The target is a DUF551 domain-containing protein from Eubacteriales: MESNWIDINDRLPDPGEYVLVSFENECITTVDIGTYRIDADGNGAFYHCDDDVSYATFGVFVNAWMPLPEIYRREE

The starting design is a 73-residue minibinder: GLTLKELKGKKGPSPKDIIAVIINNAGNITKELIVAIFDANPNVDVDSEPMSYGFRFVLRQYKEAYRKIKAAQ

Computed backbone of the complex, before any changes:
């Protein structure tokens, strides 16, 4: 799969969908699986998987996302 | 929140104390801050307390960043 990162300023993922996330953080050089969710006050945030506390709580900010790749299949 | 100075003054700080410092500095996380946190807590076992996988992911990333910085010195 080609890596087509989507800038969060261009488009956000559908809420609750599992996506790959990239970070604006000089100390973090890997990606994670996250979700975008909207809280009761209408504020959106990114979370590790289904966790209750956002990345932003730790000063970890998502700058881009992309769809998860398809599963591996041995035969086409 | 917990400041870096308060963390350095604690006897036997926990992973949750480290989390508190990180949260208190969430607007300005730098390599220098991460080094200062883990220099003050060289023997901390980040797995010694239950926490969400998200917190643990972030702590492990910061600890790994620390190791890389120290290895380059």
């Amino acid at each position: 799969m080609e890596s087509n990162w989507i800038d969060i300023n261009d488009r956000l993922p559908d809420p609750g969908e599992y996506v790959l996330v990239s970070f604006e953080n000089e100390c973090i050089t890997t990606v994670d699986i996250g979700t975008y969710r909207i809280d009761a006050d209408g504020n959106g945030a990114f979370y590790h998987c289904d966790d209750d506390v956002s990345y932003a709580t730790f000063g970890v900010f998502v700058n881009a996302w992309m769809p998860l790749p398809e599963i591996y299949r041995r035969e086409e | 929140g917990l400041t870096l100075k308060e963390l350095k003054g604690k006897k036997g700080p926990s992973p949750k104390d480290i989390i508190a410092v990180i949260i208190n500095n969430a607007g300005n996380i730098t390599k220098e801050l991460i080094v200062a946190i883990f220099d003050a807590n060289p023997n901390v076992d980040v797995d010694s307390e239950p926490m969400s996988y998200g917190f643990r992911f972030v702590l492990r990333q910061y600890k790994e960043a620390y190791r890389k910085i120290k290895a380059a010195q």

The site combines a target loop running from N25 to V31 with a short helix ending at F58, followed by G59 and V60. The target's F23, C27, I28, F58 and V60 offer greasy surface, while its E26, D32 and D51 add negative charge. The binder meets them with its second, third and fourth helices and nearby loops. Every structure and outcome here is computed, and none is measured.

## Trial 1: V58Y

According to the prediction, V58Y makes the binder far worse at holding the target. The binder's V58, in helix 4, rests against target F58 and V60. With tyrosine there, no reliable bound structure emerges. The likely cause is a large ring in a space suited to valine. The start remains the best design so far.

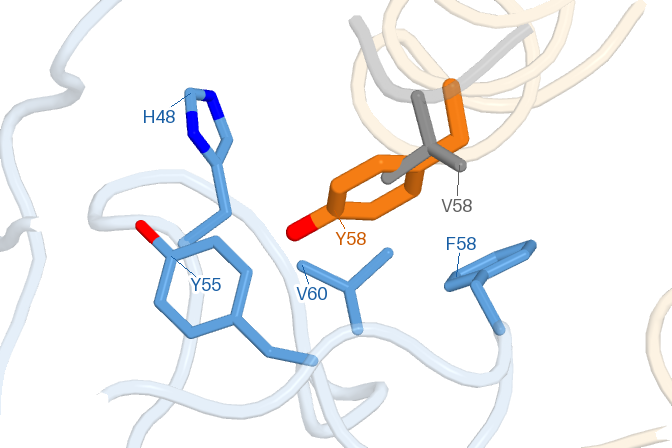
V58Y, with the old side chain in gray, the new one in orange, and target H48, Y55, F58 and V60 in blue. Dashes in these pictures mark polar contacts in a single prediction; the text counts only contacts that most of the models share.

## Trial 2: I23K, Y53H and F55E

Predicted binding verdict, I23K, Y53H and F55E in the binder: improved. In helix 2, I23 touches target T57, whereas K23 reaches F58 as well, plausibly using lysine's long carbon stem. In helix 4, H53 stays at the fringe, and E55 keeps the old contact with target F58 but gives up V53. Binder A26 also settles against F58. No single swap can take the credit, and all three carry forward.

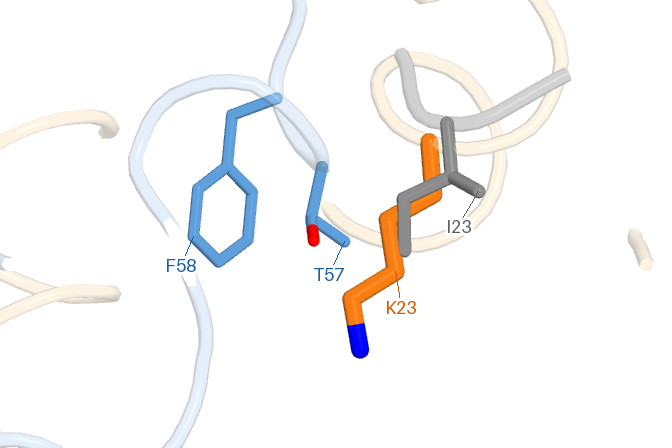
I23K beside target T57 and F58.

## Trial 3: A26T, I34Y and G54N

For the variant with A26T, I34Y and G54N, the interface is predicted to bind far worse. Beforehand, the binder's loop residue A26 touches target F58, I34 in helix 3 meets target C27, and the backbone of G54 in helix 4 hydrogen-bonds to target D51. Afterward, the binder cannot be placed with confidence. Each swap adds bulk, so crowding is plausible, but the blame cannot be divided here. None is kept.

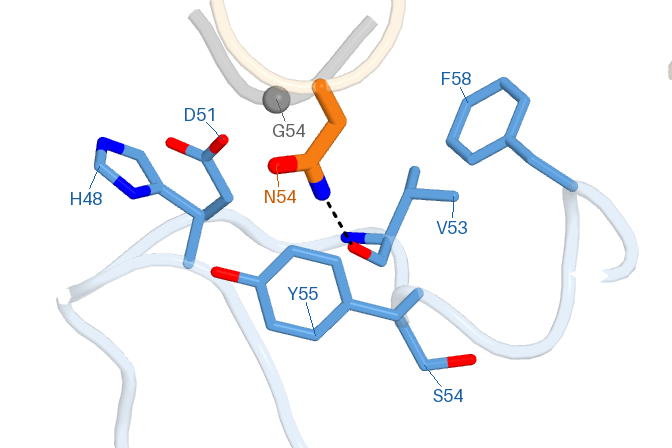
G54N near target H48, D51, V53, S54, Y55 and F58.

## Trial 4: K23L, A26L and F57W

The prediction has K23L, A26L and F57W making the binder much worse at holding the target. In helix 4, W57 keeps most of phenylalanine's partners, reaches target I28 and V60, and hydrogen-bonds to target D32. Binder L26 still meets target F58, but L23 loses target T57. Meanwhile, binder I19 and I22 leave F58, and binder V58 leaves target V60. The new contacts seem to come at the expense of existing packing, and the set is dropped.

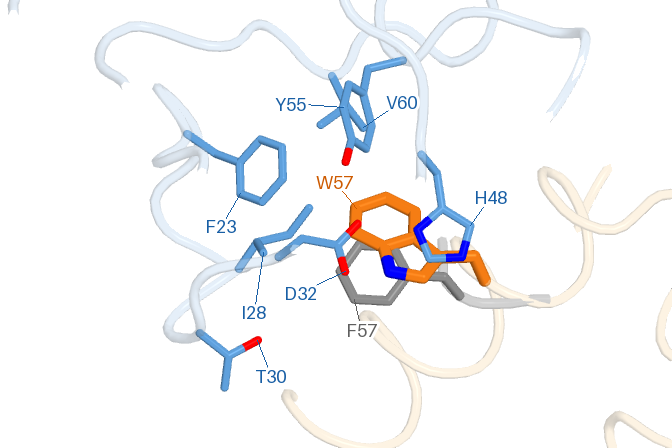
F57W among target F23, I28, T30, D32, H48, Y55 and V60.

## Trial 5: A26L

Computed binding verdict, A26L alone: worsened. Alanine in this binder loop nestles against target F58, while leucine finds no lasting partner. Binder I19 and Y62 also lose their links to F58, and binder F57 loses target Y55. Leucine is probably too large to sit where alanine does, and A26 stays.

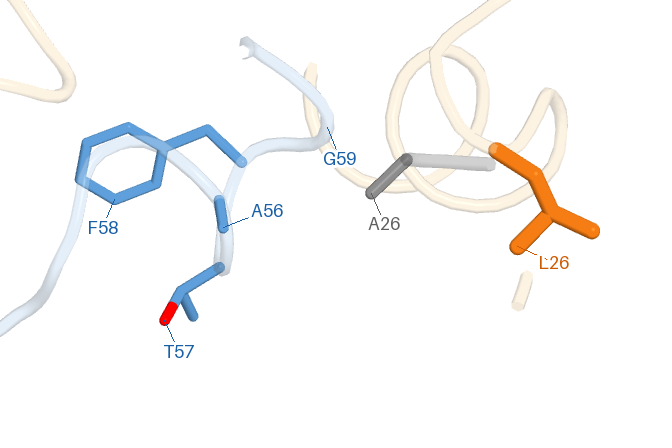
A26L beside target A56, T57, F58 and G59.

## Trial 6: S52H

For the S52H variant, the modelled interface binds worse. S52, in the binder loop before helix 4, hydrogen-bonds to target D51. Histidine only grazes that aspartate, and binder F57 loses target T30. A short hydroxyl seems better placed than a ring to meet the carboxylate, so serine remains.

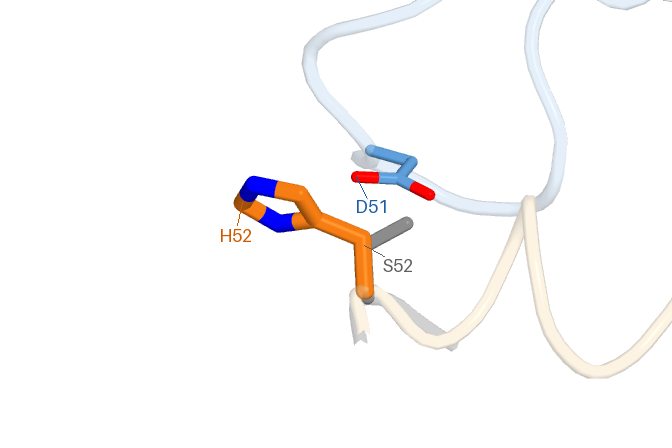
S52H beside target D51.

## Trial 7: T30S

According to the prediction, T30S gives the binder a better hold on the target. Threonine and serine both merely brush target E26 and C27 from the loop before helix 3. The one new feature is that binder E32 comes near target E26, a pairing of negative charges that would normally repel. The contacts do not explain the gain, but S30 joins the best design so far.

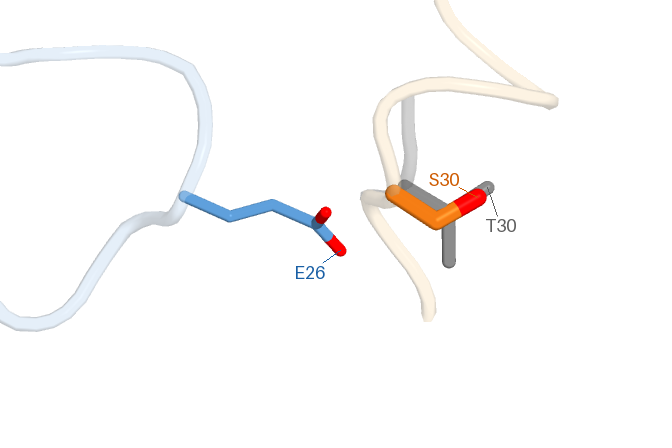
T30S beside target E26.

## Trial 8: I22M

Predicted binding verdict, I22M in the binder: sharply worsened. I22 in helix 2 presses against target F58, whereas methionine only skims F58 and G59. The hydrogen bond from binder S52 to target D51 disappears, as does the contact between binder F57 and target H48. Branched isoleucine may support the ring more firmly than a flexible chain can. I22 is retained.

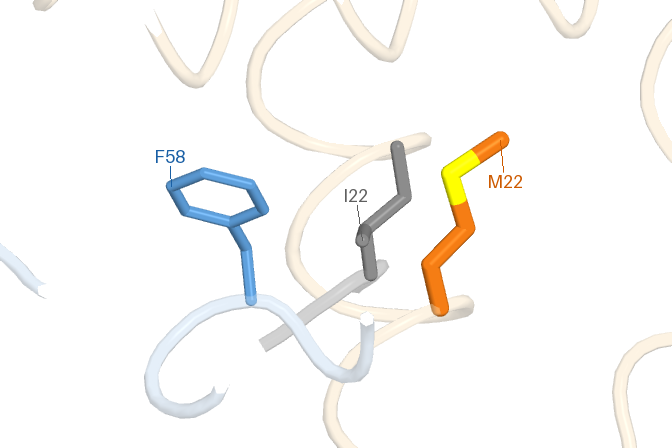
I22M beside target F58.

## Trial 9: I19L

For the I19L variant, the interface is expected to bind better. Both side chains lie against target F58 from helix 2, and no other contact changes. Leucine is the same size but branches farther from the backbone, which may fit the ring better, though the contacts cannot confirm it. L19 carries forward.

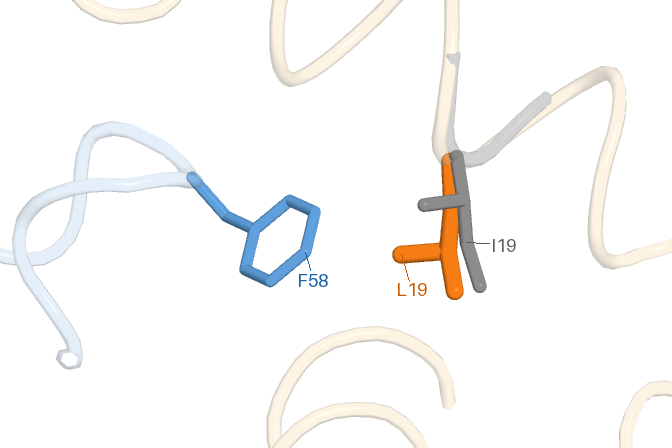
I19L beside target F58.

## Trial 10: I29W

By the prediction, I29W leaves the binder worse at holding the target. Isoleucine in this binder loop makes only glancing contact, while tryptophan lies against target N25, C27 and G59. Binder K31 gains target C27 too. The added contact does not account for the decline, although the bulky ring might strain the loop. The swap is set aside.

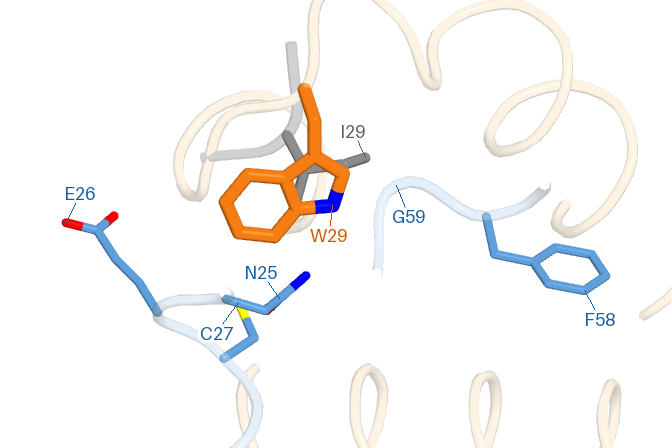
I29W near target N25, E26, C27, F58 and G59.

## Trial 11: E55D

Modelled binding verdict, E55D in the binder: worsened. Both acids touch target F58 from helix 4, but with aspartate, binder F57 loses target H48. Since the charge is unchanged, aspartate's shorter reach or weaker taste for helices is the likelier cause. E55 stays.

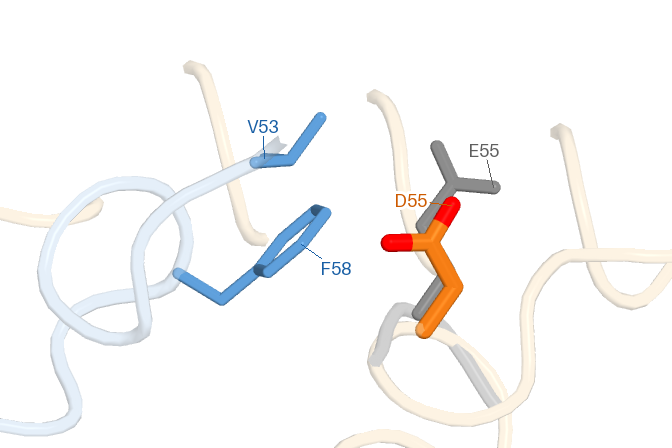
E55D beside target V53 and F58.

## Trial 12: Q61I

For the Q61I variant, the computed interface binds worse. In helix 4, isoleucine keeps glutamine's contact with target I28 and adds V60. Binder Y62 trades its hydrogen bond to target N25 for one to the backbone of G59, binder K68 bonds to target T29, and binder I34 loses target C27. That rearrangement apparently costs more than the extra greasy contact returns. Q61 remains.

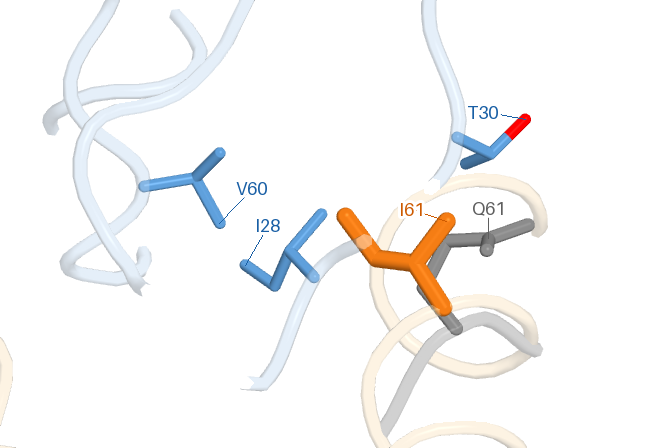
Q61I near target I28, T30 and V60.

## Trial 13: G54N

According to the prediction, G54N alone makes the binder far worse at holding the target. In the best design so far, glycine lightly touches target H48 and D51. Asparagine leans on both and forms hydrogen bonds with target D51, V53 and S54. However, binder S52 loses its bond to D51 and binder F57 loses H48. Glycine probably leaves the room these neighbors need, and it is kept.

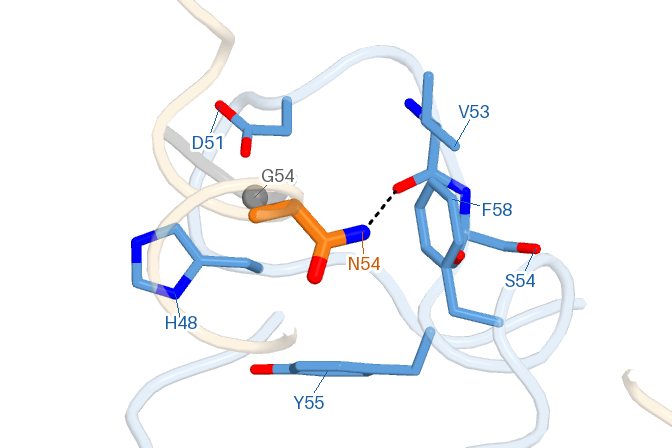
G54N among target H48, D51, V53, S54, Y55 and F58.

## Trial 14: K5E, V46I and H53S

Predicted binding verdict, K5E, V46I and H53S together: worsened. Binder positions 5, in helix 1, and 46, in a loop, have no consistent contact with the target before or after. S53, like histidine, just brushes target H48 and D51. Binder K68 gains a hydrogen bond to target T29, so the contacts offer neither an explanation nor a culprit. All three swaps are dropped.

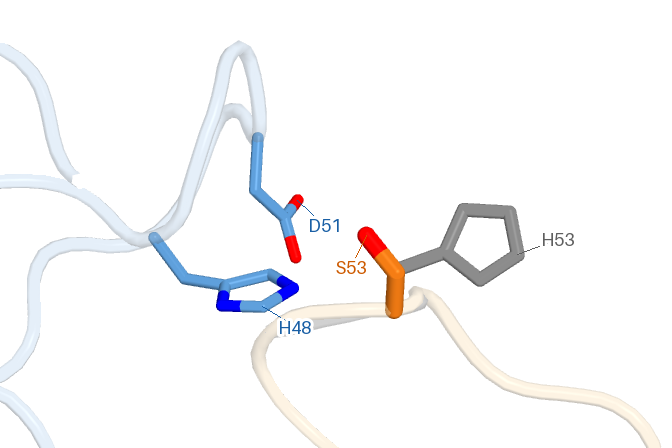
H53S beside target H48 and D51.

## Trial 15: A65V

For the A65V variant, the interface is predicted to bind far worse. Both residues touch target C27 from helix 4. With valine, binder K68 bonds to target T29, but binder I34 loses C27 and binder K31 stops resting against target E26. The extra methyl groups may wedge the target loop away from helix 3. A65 stays.

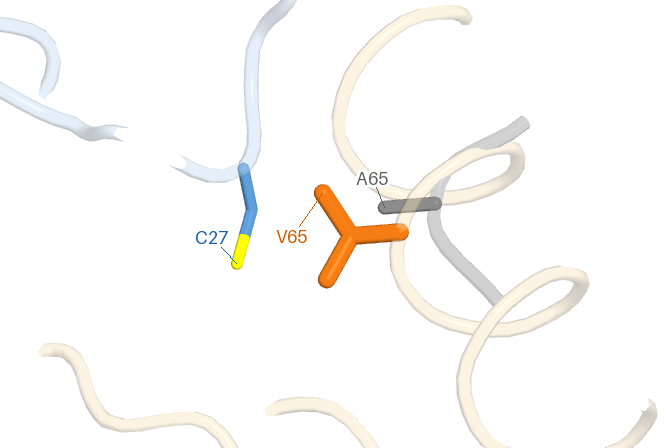
A65V beside target C27.

## Trial 16: H53K

In the prediction, H53K makes the binder no better or worse at holding the target. Lysine might be expected to pair with target D51, but like histidine it only skims D51 and H48. A positive charge at this edge of helix 4 seems to add little, and the best design so far keeps H53.

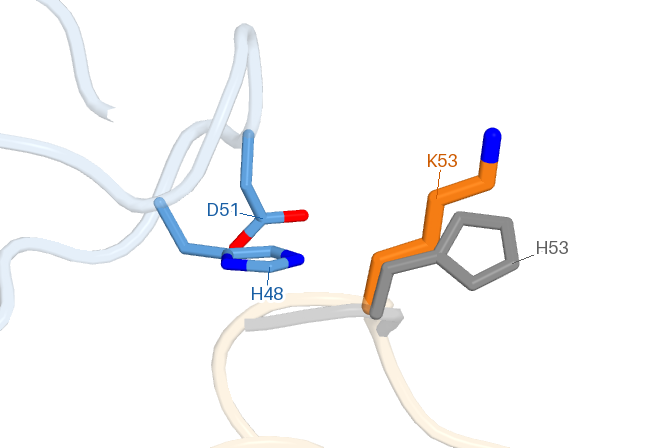
H53K beside target H48 and D51.

## Trial 17: A26I

Computed binding verdict, A26I in the binder: greatly worsened. Isoleucine fails to keep alanine's contact with target F58, and binder F57 loses target H48. Together with A26L, this suggests that small size matters more than greasiness at this loop position. Alanine remains.

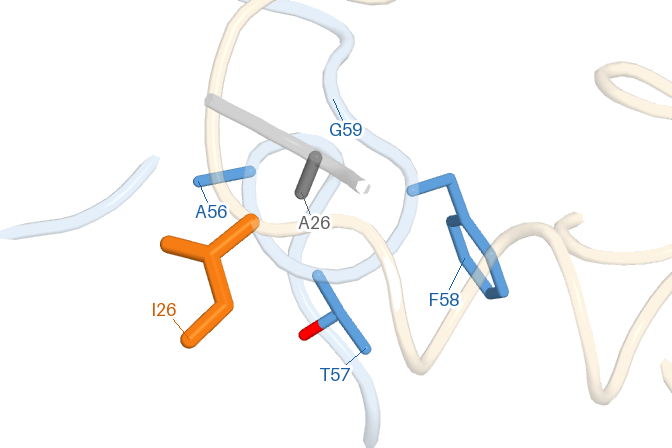
A26I beside target A56, T57, F58 and G59.

## Trial 18: L19F

For the L19F variant, the modelled interface binds far worse. Phenylalanine still meets target F58 from helix 2, but binder A26 comes away from that ring and binder S52 loses its hydrogen bond to target D51. The larger side chain probably shifts how the binder sits. L19 is kept.

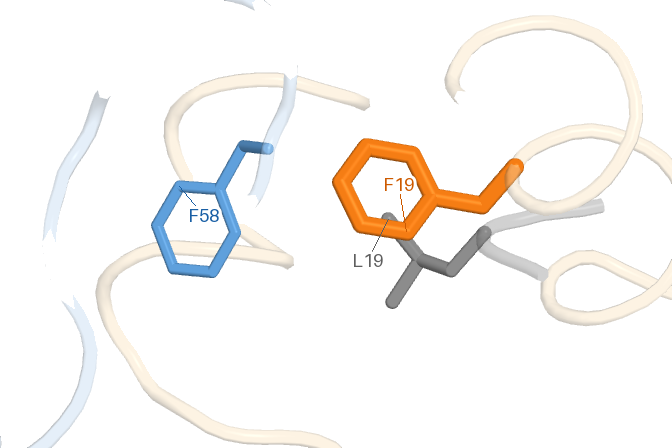
L19F beside target F58.

## The final design and what the target wants

The best design overall comes from trial 9. It carries I19L, I23K, T30S, Y53H and F55E, and is predicted to bind far better than the start, with a confidently modelled interface.

Its sequence is: GLTLKELKGKKGPSPKDILAVIKNNAGNISKELIVAIFDANPNVDVDSEPMSHGERFVLRQYKEAYRKIKAAQ

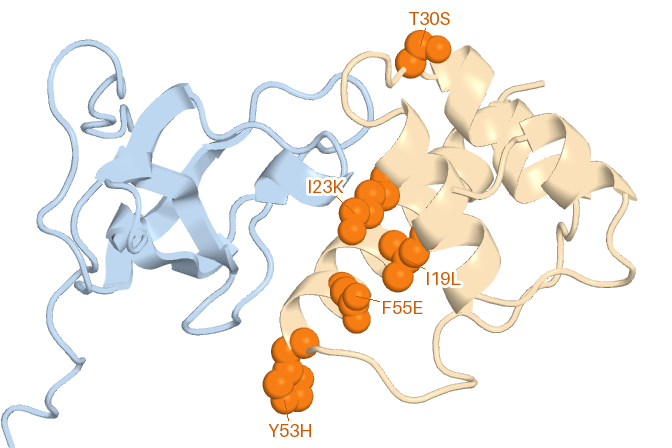
The whole final complex, with the target in pale blue, the binder in pale orange, and side chains that differ from the start as orange spheres.

The predictions favor a close-fitting collar around target F58, made of binder L19, I22, K23, A26, E55 and V58. That means branched aliphatic side chains at 19, 22 and 58, a small alanine at 26, and glutamate over aspartate at 55. Along the target's N25 to I28 stretch, they favor keeping binder K31, I34, Q61, the hydrogen-bonding Y62 and a small A65, with serine over threonine at 30. Near target D51, they favor the hydroxyl of binder S52 and the space left by G54, while the ring of binder F57 spans target F23, T30, D32, H48 and Y55.

The main thing to avoid is extra bulk at binder positions 19, 26, 29, 54, 58 and 65. In these predictions, a swap that gains contacts of its own often weakens binding when its neighbors lose theirs.